Researcher: The target is profilin from Aspergillus terreus: MGAHSAVWQAAIASHDLSGVEASSAGFTLSPQELSGIAAVYQDPTSGFTNGLTIGGEKFVAIKADDRSIYGKKGKEGIVVVKAKSCVMIAHHGESVQTTNAATVVENLVDYINKYS

The starting binder is a nanobody, numbered sequentially along its chain: QVQLQESGGGLVQAGGSLRLSCAASGRTDSVNAMGWFRQAPGKEREFVATIILIVGIAYYTDSVKGRFTISRDNAKNTVYLQMNSLKPDDTAVYYCAATEGPFRRYSSQELYAYWGQGTQVTVSS

A model of the two together, with the target as the first chain:
């Protein structure tokens, strides 16, 4: 498997963000954190203004639209991408740029959408 | 095109631990997920755990949650199943499986196109 280390931790949540369907080890998302993601999808300005909390850490949004939310905390970042059937949430470490992690997650979401 | 080689099975006392390994070779870049199934004598093969390789997201059957951990080593094209707090009911042949298919229906053995030969795990009481 030629998998990259671009993503530190990740989870798949239900499309309505009511719960986590699966995650990497140690990556815990509270109901409050999922609600925070939903709020940014409803009003992207809140992500730029208030940020969002993922895995107990606060990130400032640098991109937020109806599909994708990218956030930063120093050199760490998060990438949240909404697929047709789920939402993928990833957290990357300091050695990875957010745009590189975003490419991985966006491509996975495209794959999910292609195969329902 | 993808070959899977399991190792690490054996005999262990109840409450003990084993670590299974599955090394993938061949056209591994197309593999999206790898996982483990098991089959006890006289039973159907059942899902144990799987991991989405690029992002590390893991799925487990309920009976092993909290006791088993699936992990990956990207550099070695290898996945591991760390099995702790083993019970006699965990006795089975454990098969490594891999898929190039979609990330849905991870517990369905029909998703997985590639299979290892199996490794015996026996948990004595």
């Amino acid at each position: 498997m030629g998998a990259h280390s671009a993503v530190w931790q990740a989870a798949i949540a239900s499309h309505d963000l009511s719960g986590v369907e699966a995650s990497s080890a140690g990556f815990t998302l509270s109901p409050q954190e999922l609600s925070g993601i939903a709020a940014v999808y409803q009003d992207p300005t809140s992500g730029f203004t208030n940020g969002l909390t993922i895995g107990g850490e606060k990130f400032v949004a640098i991109k937020a639209d109806d599909r994708s939310i990218y956030g930063k905390k120093g050199k760490e970042g998060i990438v949240v991408v909404k697929a047709k059937s789920c939402v993928m949430i990833a957290h990357h470490g300091e050695s990875v740029q957010t745009t590189n992690a975003a490419t991985v997650v966006e491509n996975l979401v495209d794959y999910i959408n292609k195969y329902s | 095109q993808v070959q899977l080689q399991e190792s690490g099975g054996g005999l262990v006392q109840a409450g003990g631990s084993l670590r299974l390994s599955c090394a993938a070779s061949g056209r591994t870049d197309s593999v999206n997920a790898m996982g483990w199934f098991r089959q006890a004598p006289g039973k159907e093969r059942e899902f144990v755990a799987t991991i989405i390789l690029i992002v590390g997201i893991a799925y487990y059957t309920d009976s092993v949650k909290g006791r088993f951990t699936i992990s990956r080593d990207n550099a070695k094209n290898t996945v591991y199943l760390q099995m702790n707090s083993l019970k006699p009911d965990d006795t089975a042949v454990y098969y490594c499986a891999a898929t190039e298919g979609p990330f849905r229906r991870y517990s369905s053995q029909e998703l997985y196109a590639y299979w290892g030969q199996g490794t015996q795990v026996t948990v004595s009481s």

How does it sit?

Modeller: All structures and outcomes here are computed, with no experimental check. In CDR2, the binder's Ile57 lies across the target's strand residues Ala10, Ala11, Ile12, Ala22 and Ser23, and its Ala58 pairs backbone to backbone with that serine. CDR3 rests against the target helix bearing Leu108, Tyr111, Ile112 and Tyr115.

Researcher: The first step changes proline 102 to phenylalanine in CDR3, where the proline touches the target's Tyr115. Does that make a stronger partner?

Modeller: Yes, a far stronger one by prediction, and it becomes the baseline. The ring contacts the target's Met88, Leu108, Tyr111 and Ile112, probably covering a hydrophobic patch that proline cannot reach. The binder's Phe103 shifts onto the target's Tyr115.

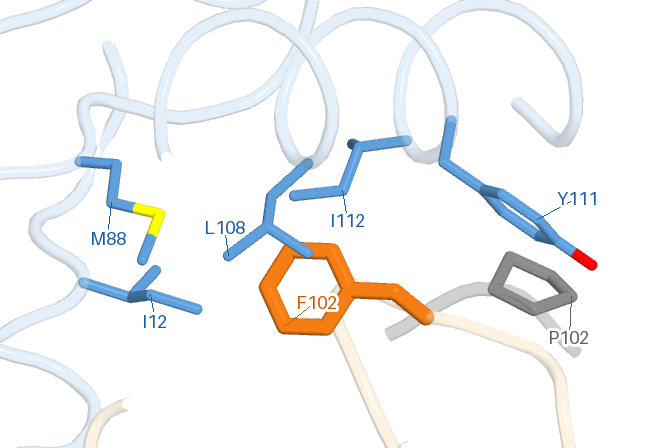
Proline 102 to phenylalanine near the target's Met88, Leu108, Tyr111 and Ile112, with old side chains gray, new ones orange and target residues blue. These views use one predicted model apiece and draw its polar contacts as dashes; the description keeps to bonds found in a majority of the models.

Researcher: Take valine 55 to glycine, tyrosine 59 to phenylalanine and phenylalanine 103 to valine. The originals touch, respectively, the target's Trp8, Ala10 and Met88; Ala22; and Tyr111 and Tyr115. Tighter or looser?

Modeller: Looser, as modelled. Phe59 keeps its contact, but Gly55 offers only a backbone hydrogen bond to the target's Ser24, Val103 loses touch, and the binder's Ala58 pairing disappears. Reduced hydrophobic coverage may contribute.

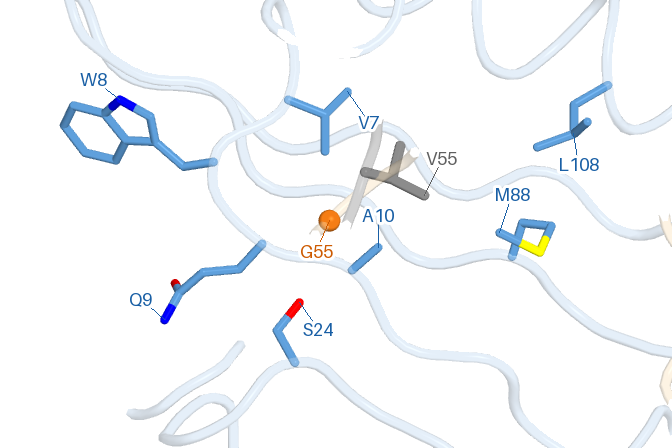
Valine 55 to glycine, near the target's Trp8, Ala10, Ser24 and Met88.

Researcher: Consider isoleucine 54 to leucine, arginine 104 to histidine and serine 108 to lysine. The isoleucine touches the target's Val104, and the serine makes no contact. The arginine forms a salt bridge with the target's Glu21 and meets Ser85 and Cys86. How does this stack up?

Modeller: Far ahead in the predictions, so all three carry forward. His104 hydrogen-bonds to the target's Glu21 and Ser85 and still lies against Cys86. Leu54 only grazes the target, and Lys108 stays clear. The compact histidine may suit this polar spot, but its share is not isolated.

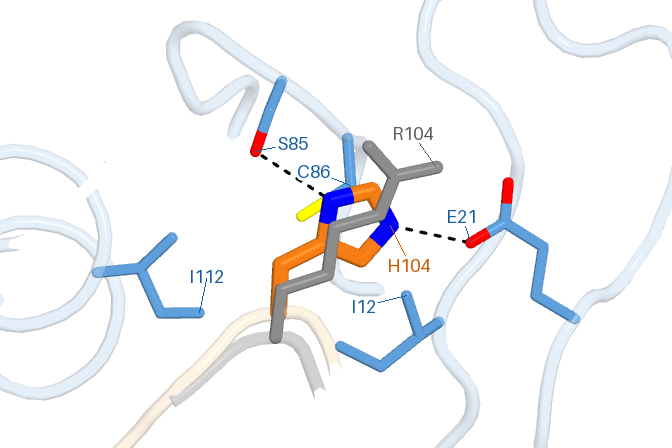
Arginine 104 to histidine, beside the target's Glu21, Ser85 and Cys86.

Researcher: Should we expect improvement from isoleucine 57 to valine, phenylalanine 103 to asparagine and arginine 105 to lysine? These currently supply the strand packing, a contact with the target's Tyr115 and a salt bridge to its Glu21.

Modeller: No, expect a large decline. Val57 keeps the same neighbours, but Asn103 hardly reaches the tyrosine and Lys105 loses the bridge. Either loss could matter, since equal charge does not guarantee arginine's reach.

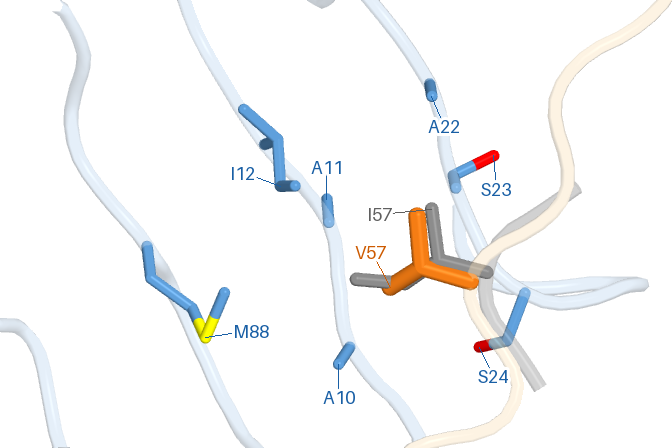
Isoleucine 57 to valine, by the target's Ala10, Ile12 and Ala22.

Researcher: Does glycine 101 to leucine, at a position skimming the target's Tyr111, give a stronger partner?

Modeller: No, a much weaker one is predicted. Leucine also just skims it, while the binder's His104 loses its hydrogen bond to the target's Glu21 and its packing against Ser85. Glycine may permit a loop shape that positions the histidine.

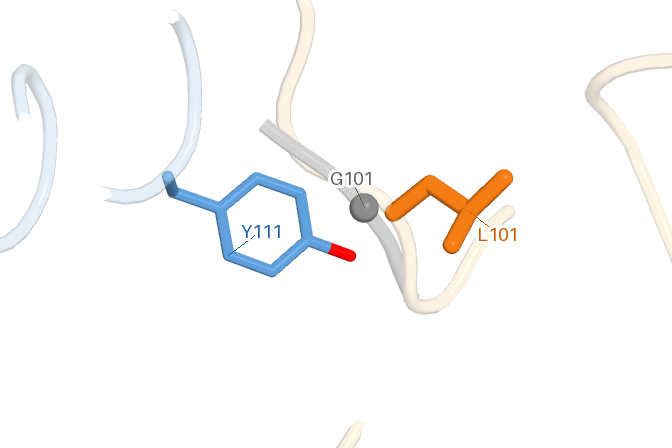
Glycine 101 to leucine, near the target's Tyr111.

Researcher: The binder's Tyr106 has no lasting target contact. Is binding tighter or looser with tyrosine 106 to phenylalanine?

Modeller: Neither; computed binding is about the same, and the baseline stays. Phenylalanine is also out of contact, so the hydroxyl seems dispensable.

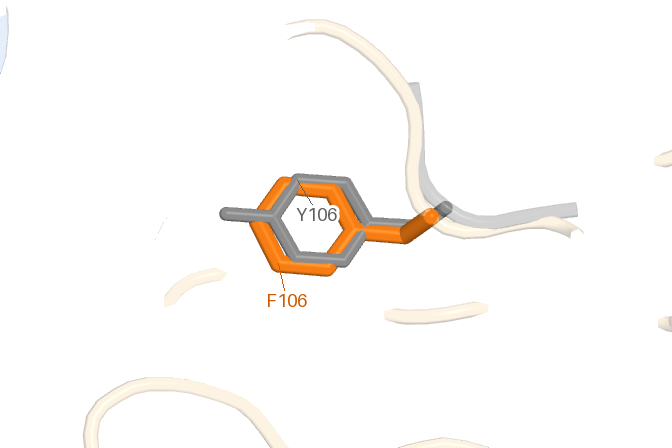
Tyrosine 106 to phenylalanine, with no target residue close enough to draw.

Researcher: How do aspartate 29 to phenylalanine, leucine 54 to glutamate and phenylalanine 103 to tyrosine compare? The CDR1 aspartate makes no contact, the leucine brushes the target's Trp8 and Val104, and the phenylalanine meets its Tyr115.

Modeller: Roughly level by prediction, so they are not kept. Phe29 stays clear, Glu54 lies against the target's Val104, and Tyr103 preserves the aromatic contact. The main packing survives, which may explain the tie.

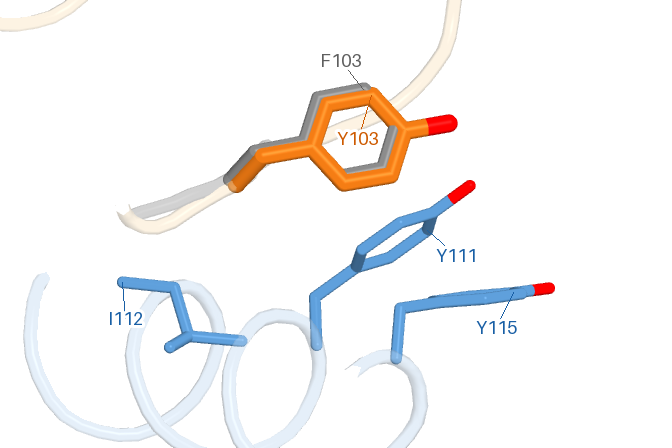
Phenylalanine 103 to tyrosine, beside the target's Tyr111 and Tyr115.

Researcher: Would isoleucine 57 to alanine, alanine 58 to threonine and phenylalanine 103 to arginine improve it? The originals provide strand packing, backbone pairing and contact with the target's Tyr115.

Modeller: No, expect a steep decline. No reliable bound arrangement emerges, so new contacts cannot be read. Giving up hydrophobic side chains in both loops is a plausible cause.

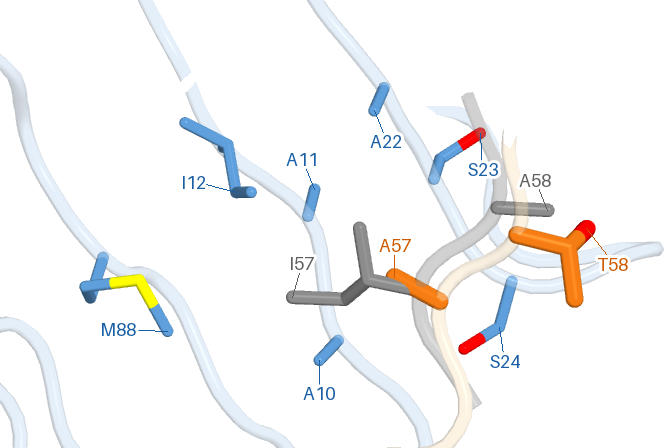
Isoleucine 57 to alanine and alanine 58 to threonine, near the target's Ile12, Ala22 and Ser23.

Researcher: Take isoleucine 57 to aspartate, glutamate 100 to asparagine, phenylalanine 102 to tyrosine and phenylalanine 103 to glycine. The isoleucine covers the strands, the glutamate grazes the target's Tyr111, and the rings meet its Leu108, Tyr111 and Tyr115. A stronger partner?

Modeller: No, a far weaker one as computed, and its placement is uncertain. Burying aspartate against nonpolar strand residues would probably be costly, though the other substitutions could contribute.

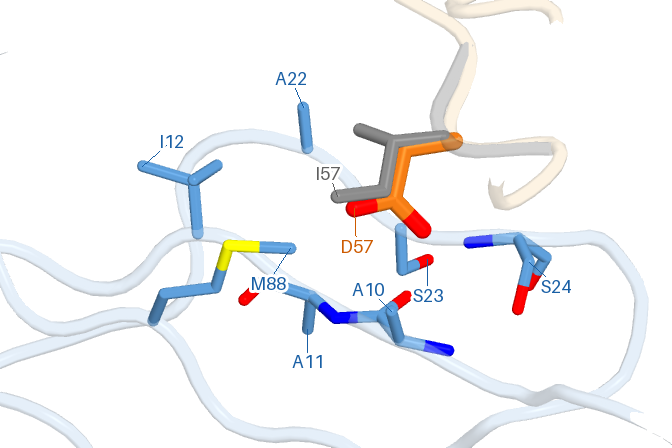
Isoleucine 57 to aspartate, laid onto the baseline's pose by the target's Ala10, Ile12 and Ala22.

Researcher: Consider leucine 54 to valine, glycine 56 to tyrosine, phenylalanine 102 to tryptophan and phenylalanine 103 to serine. The leucine brushes the target's Trp8 and Val104, the glycine skims its Ser23 to Ala25, and both rings lie on its helix. Tighter or looser?

Modeller: Much looser in the predictions, with no dependable binding position. Tyrosine or tryptophan might crowd the interface, while serine removes an aromatic contact.

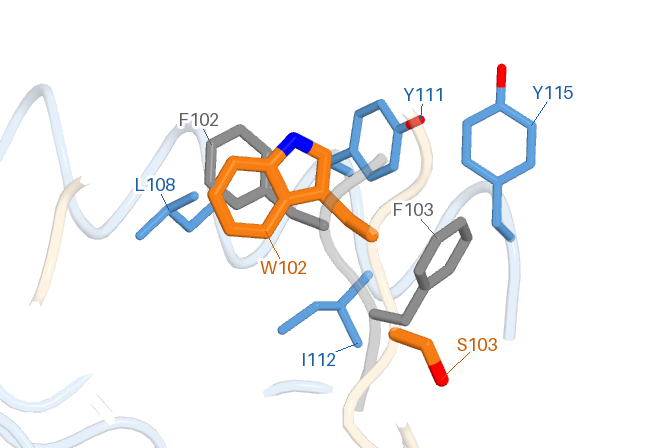
Phenylalanine 102 to tryptophan and phenylalanine 103 to serine, near the target's Leu108, Tyr111 and Tyr115.

Researcher: Where do leucine 54 to isoleucine, alanine 58 to threonine and histidine 104 to arginine stand? The leucine hardly touches, the alanine pairs with the target's Ser23, and the histidine bonds to its Glu21 and Ser85.

Modeller: Far behind, as modelled. Yet Ile54 meets the target's Val104, Thr58 adds a hydrogen bond to its Ser23, and Arg104 regains the salt bridge. The contacts do not explain the decline. Two substitutions undo part of the third step, but threonine could also be responsible.

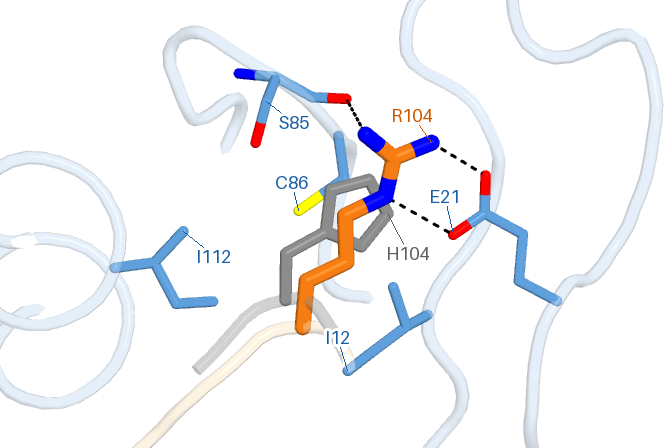
Histidine 104 to arginine, beside the target's Glu21, Ser85 and Cys86.

Researcher: Should glycine 56 to glutamine, glutamate 100 to tyrosine, glycine 101 to valine and arginine 105 to lysine help? The first skims the target's Ser23 to Ala25, the next two graze its Tyr111, and the arginine bridges to its Glu21.

Modeller: No, expect a large decline. The binder shifts. Gln56 makes a backbone hydrogen bond to the target's Ser24, but Tyr100 and Val101 lose contact and Lys105 scarcely reaches the target's Glu21. His104 loses its bond to that glutamate, again suggesting that bulk at 101 disturbs the loop.

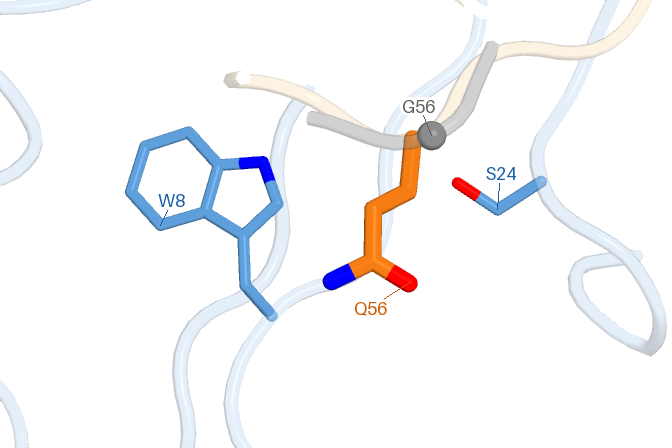
Glycine 56 to glutamine, near the target's Trp8 and Ser24.

Researcher: Take aspartate 29 to phenylalanine, isoleucine 52 to valine, phenylalanine 103 to tyrosine and tyrosine 106 to phenylalanine. Only Phe103 touches the target, at its Tyr115. A stronger partner?

Modeller: Yes, a stronger one is predicted, and all four enter the baseline. Tyr103 meets the target's Tyr111 and Tyr115, while the others stay clear. Broader aromatic packing may help, but this tyrosine also appears in a level variant, so indirect effects, perhaps from Val52, remain possible.

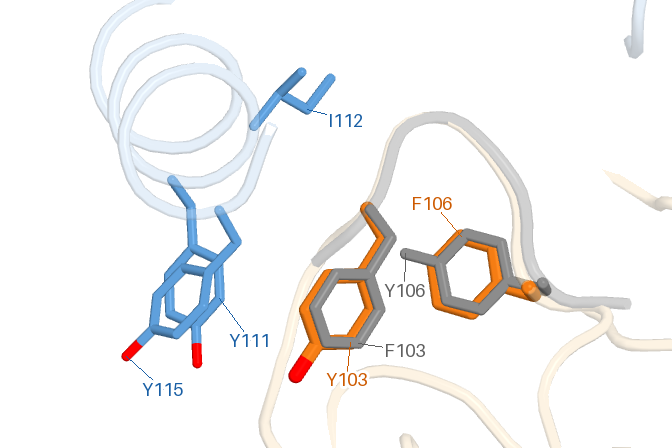
Phenylalanine 103 to tyrosine and tyrosine 106 to phenylalanine, with the target's Tyr111 and Tyr115.

Researcher: The binder's Glu100 only brushes the target's Tyr111. Does glutamate 100 to isoleucine tighten or loosen binding?

Modeller: Neither, by prediction, so glutamate stays. Isoleucine is equally peripheral, suggesting that this charge matters little.

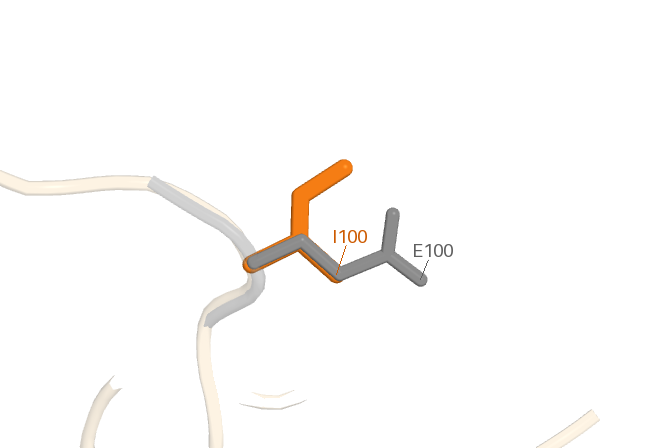
Glutamate 100 to isoleucine, with no target residue near enough to show.

Researcher: How do leucine 54 to glutamate, serine 107 to aspartate and lysine 108 to serine compare? Only the leucine touches, lightly, at the target's Trp8 and Val104.

Modeller: Behind the baseline, as computed. Glu54 meets the target's Val104 and makes a backbone hydrogen bond to its Ser5, while Asp107 and Ser108 stay clear. The binder's Arg105 loses its salt bridge, possibly because CDR3 becomes more negative near the target's Glu21.

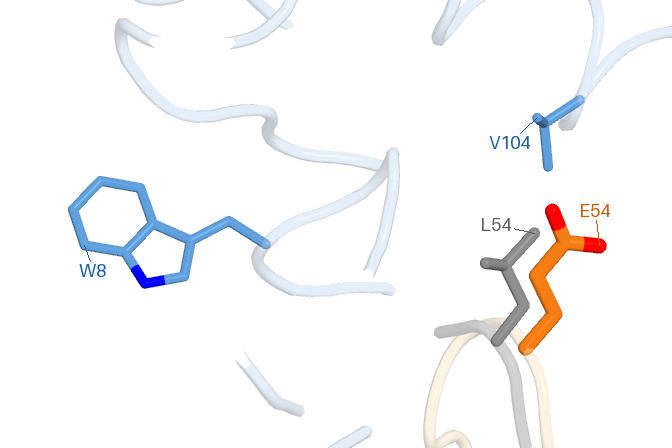
Leucine 54 to glutamate, by the target's Trp8 and Val104.

Researcher: Would phenylalanine 102 to serine, tyrosine 103 to tryptophan and histidine 104 to arginine improve it? They currently engage the target's hydrophobic patch, its two helix tyrosines, and its Glu21, Ser85 and Cys86.

Modeller: No, expect a steep decline, with no trustworthy placement. Losing the ring at 102 is a likely contributor, given the first step.

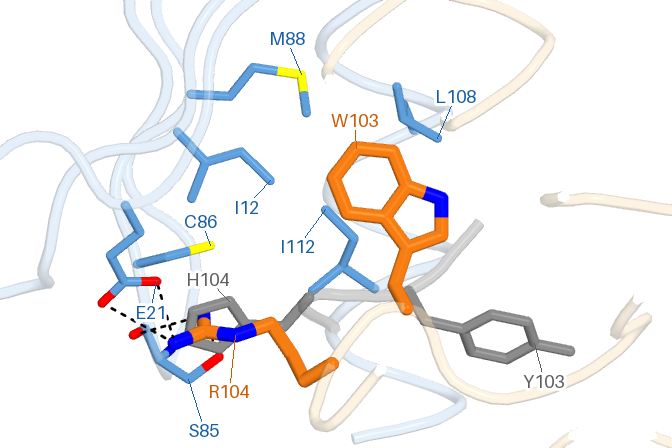
Histidine 104 to arginine and tyrosine 103 to tryptophan, near the target's Glu21, Ser85 and Ile112.

Researcher: Which design is best overall?

Modeller: The one from step thirteen, predicted to bind far better than the start, with a confidently modelled interface: QVQLQESGGGLVQAGGSLRLSCAASGRTFSVNAMGWFRQAPGKEREFVATIVLLVGIAYYTDSVKGRFTISRDNAKNTVYLQMNSLKPDDTAVYYCAATEGFYHRFSKQELYAYWGQGTQVTVSS

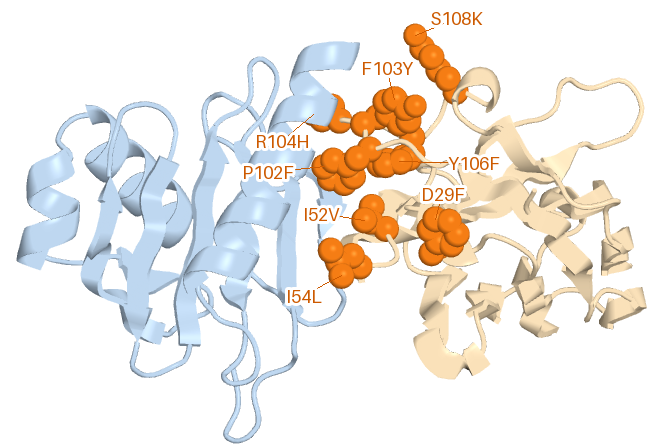
The final complex, with the target pale blue, the binder pale orange and side chains differing from the start as orange spheres.

Researcher: What does this target want from a binder?

Modeller: The predictions most clearly favor phenylalanine at binder position 102, against the target's Met88, Leu108, Tyr111 and Ile112, with glycine kept at 101. They also favor tyrosine or phenylalanine at 103 against the helix tyrosines, and histidine at 104 and arginine at 105 engaging the target's Glu21. In CDR2, the best design keeps hydrophobic Val55, Ile57 and Tyr59 on the strands, with Ala58 pairing backbones.

They argue against bulk at 101 and, less firmly because those substitutions come in groups, against replacing Gly56, shrinking or charging 57, losing the ring at 102 or 103, and making CDR3 more acidic.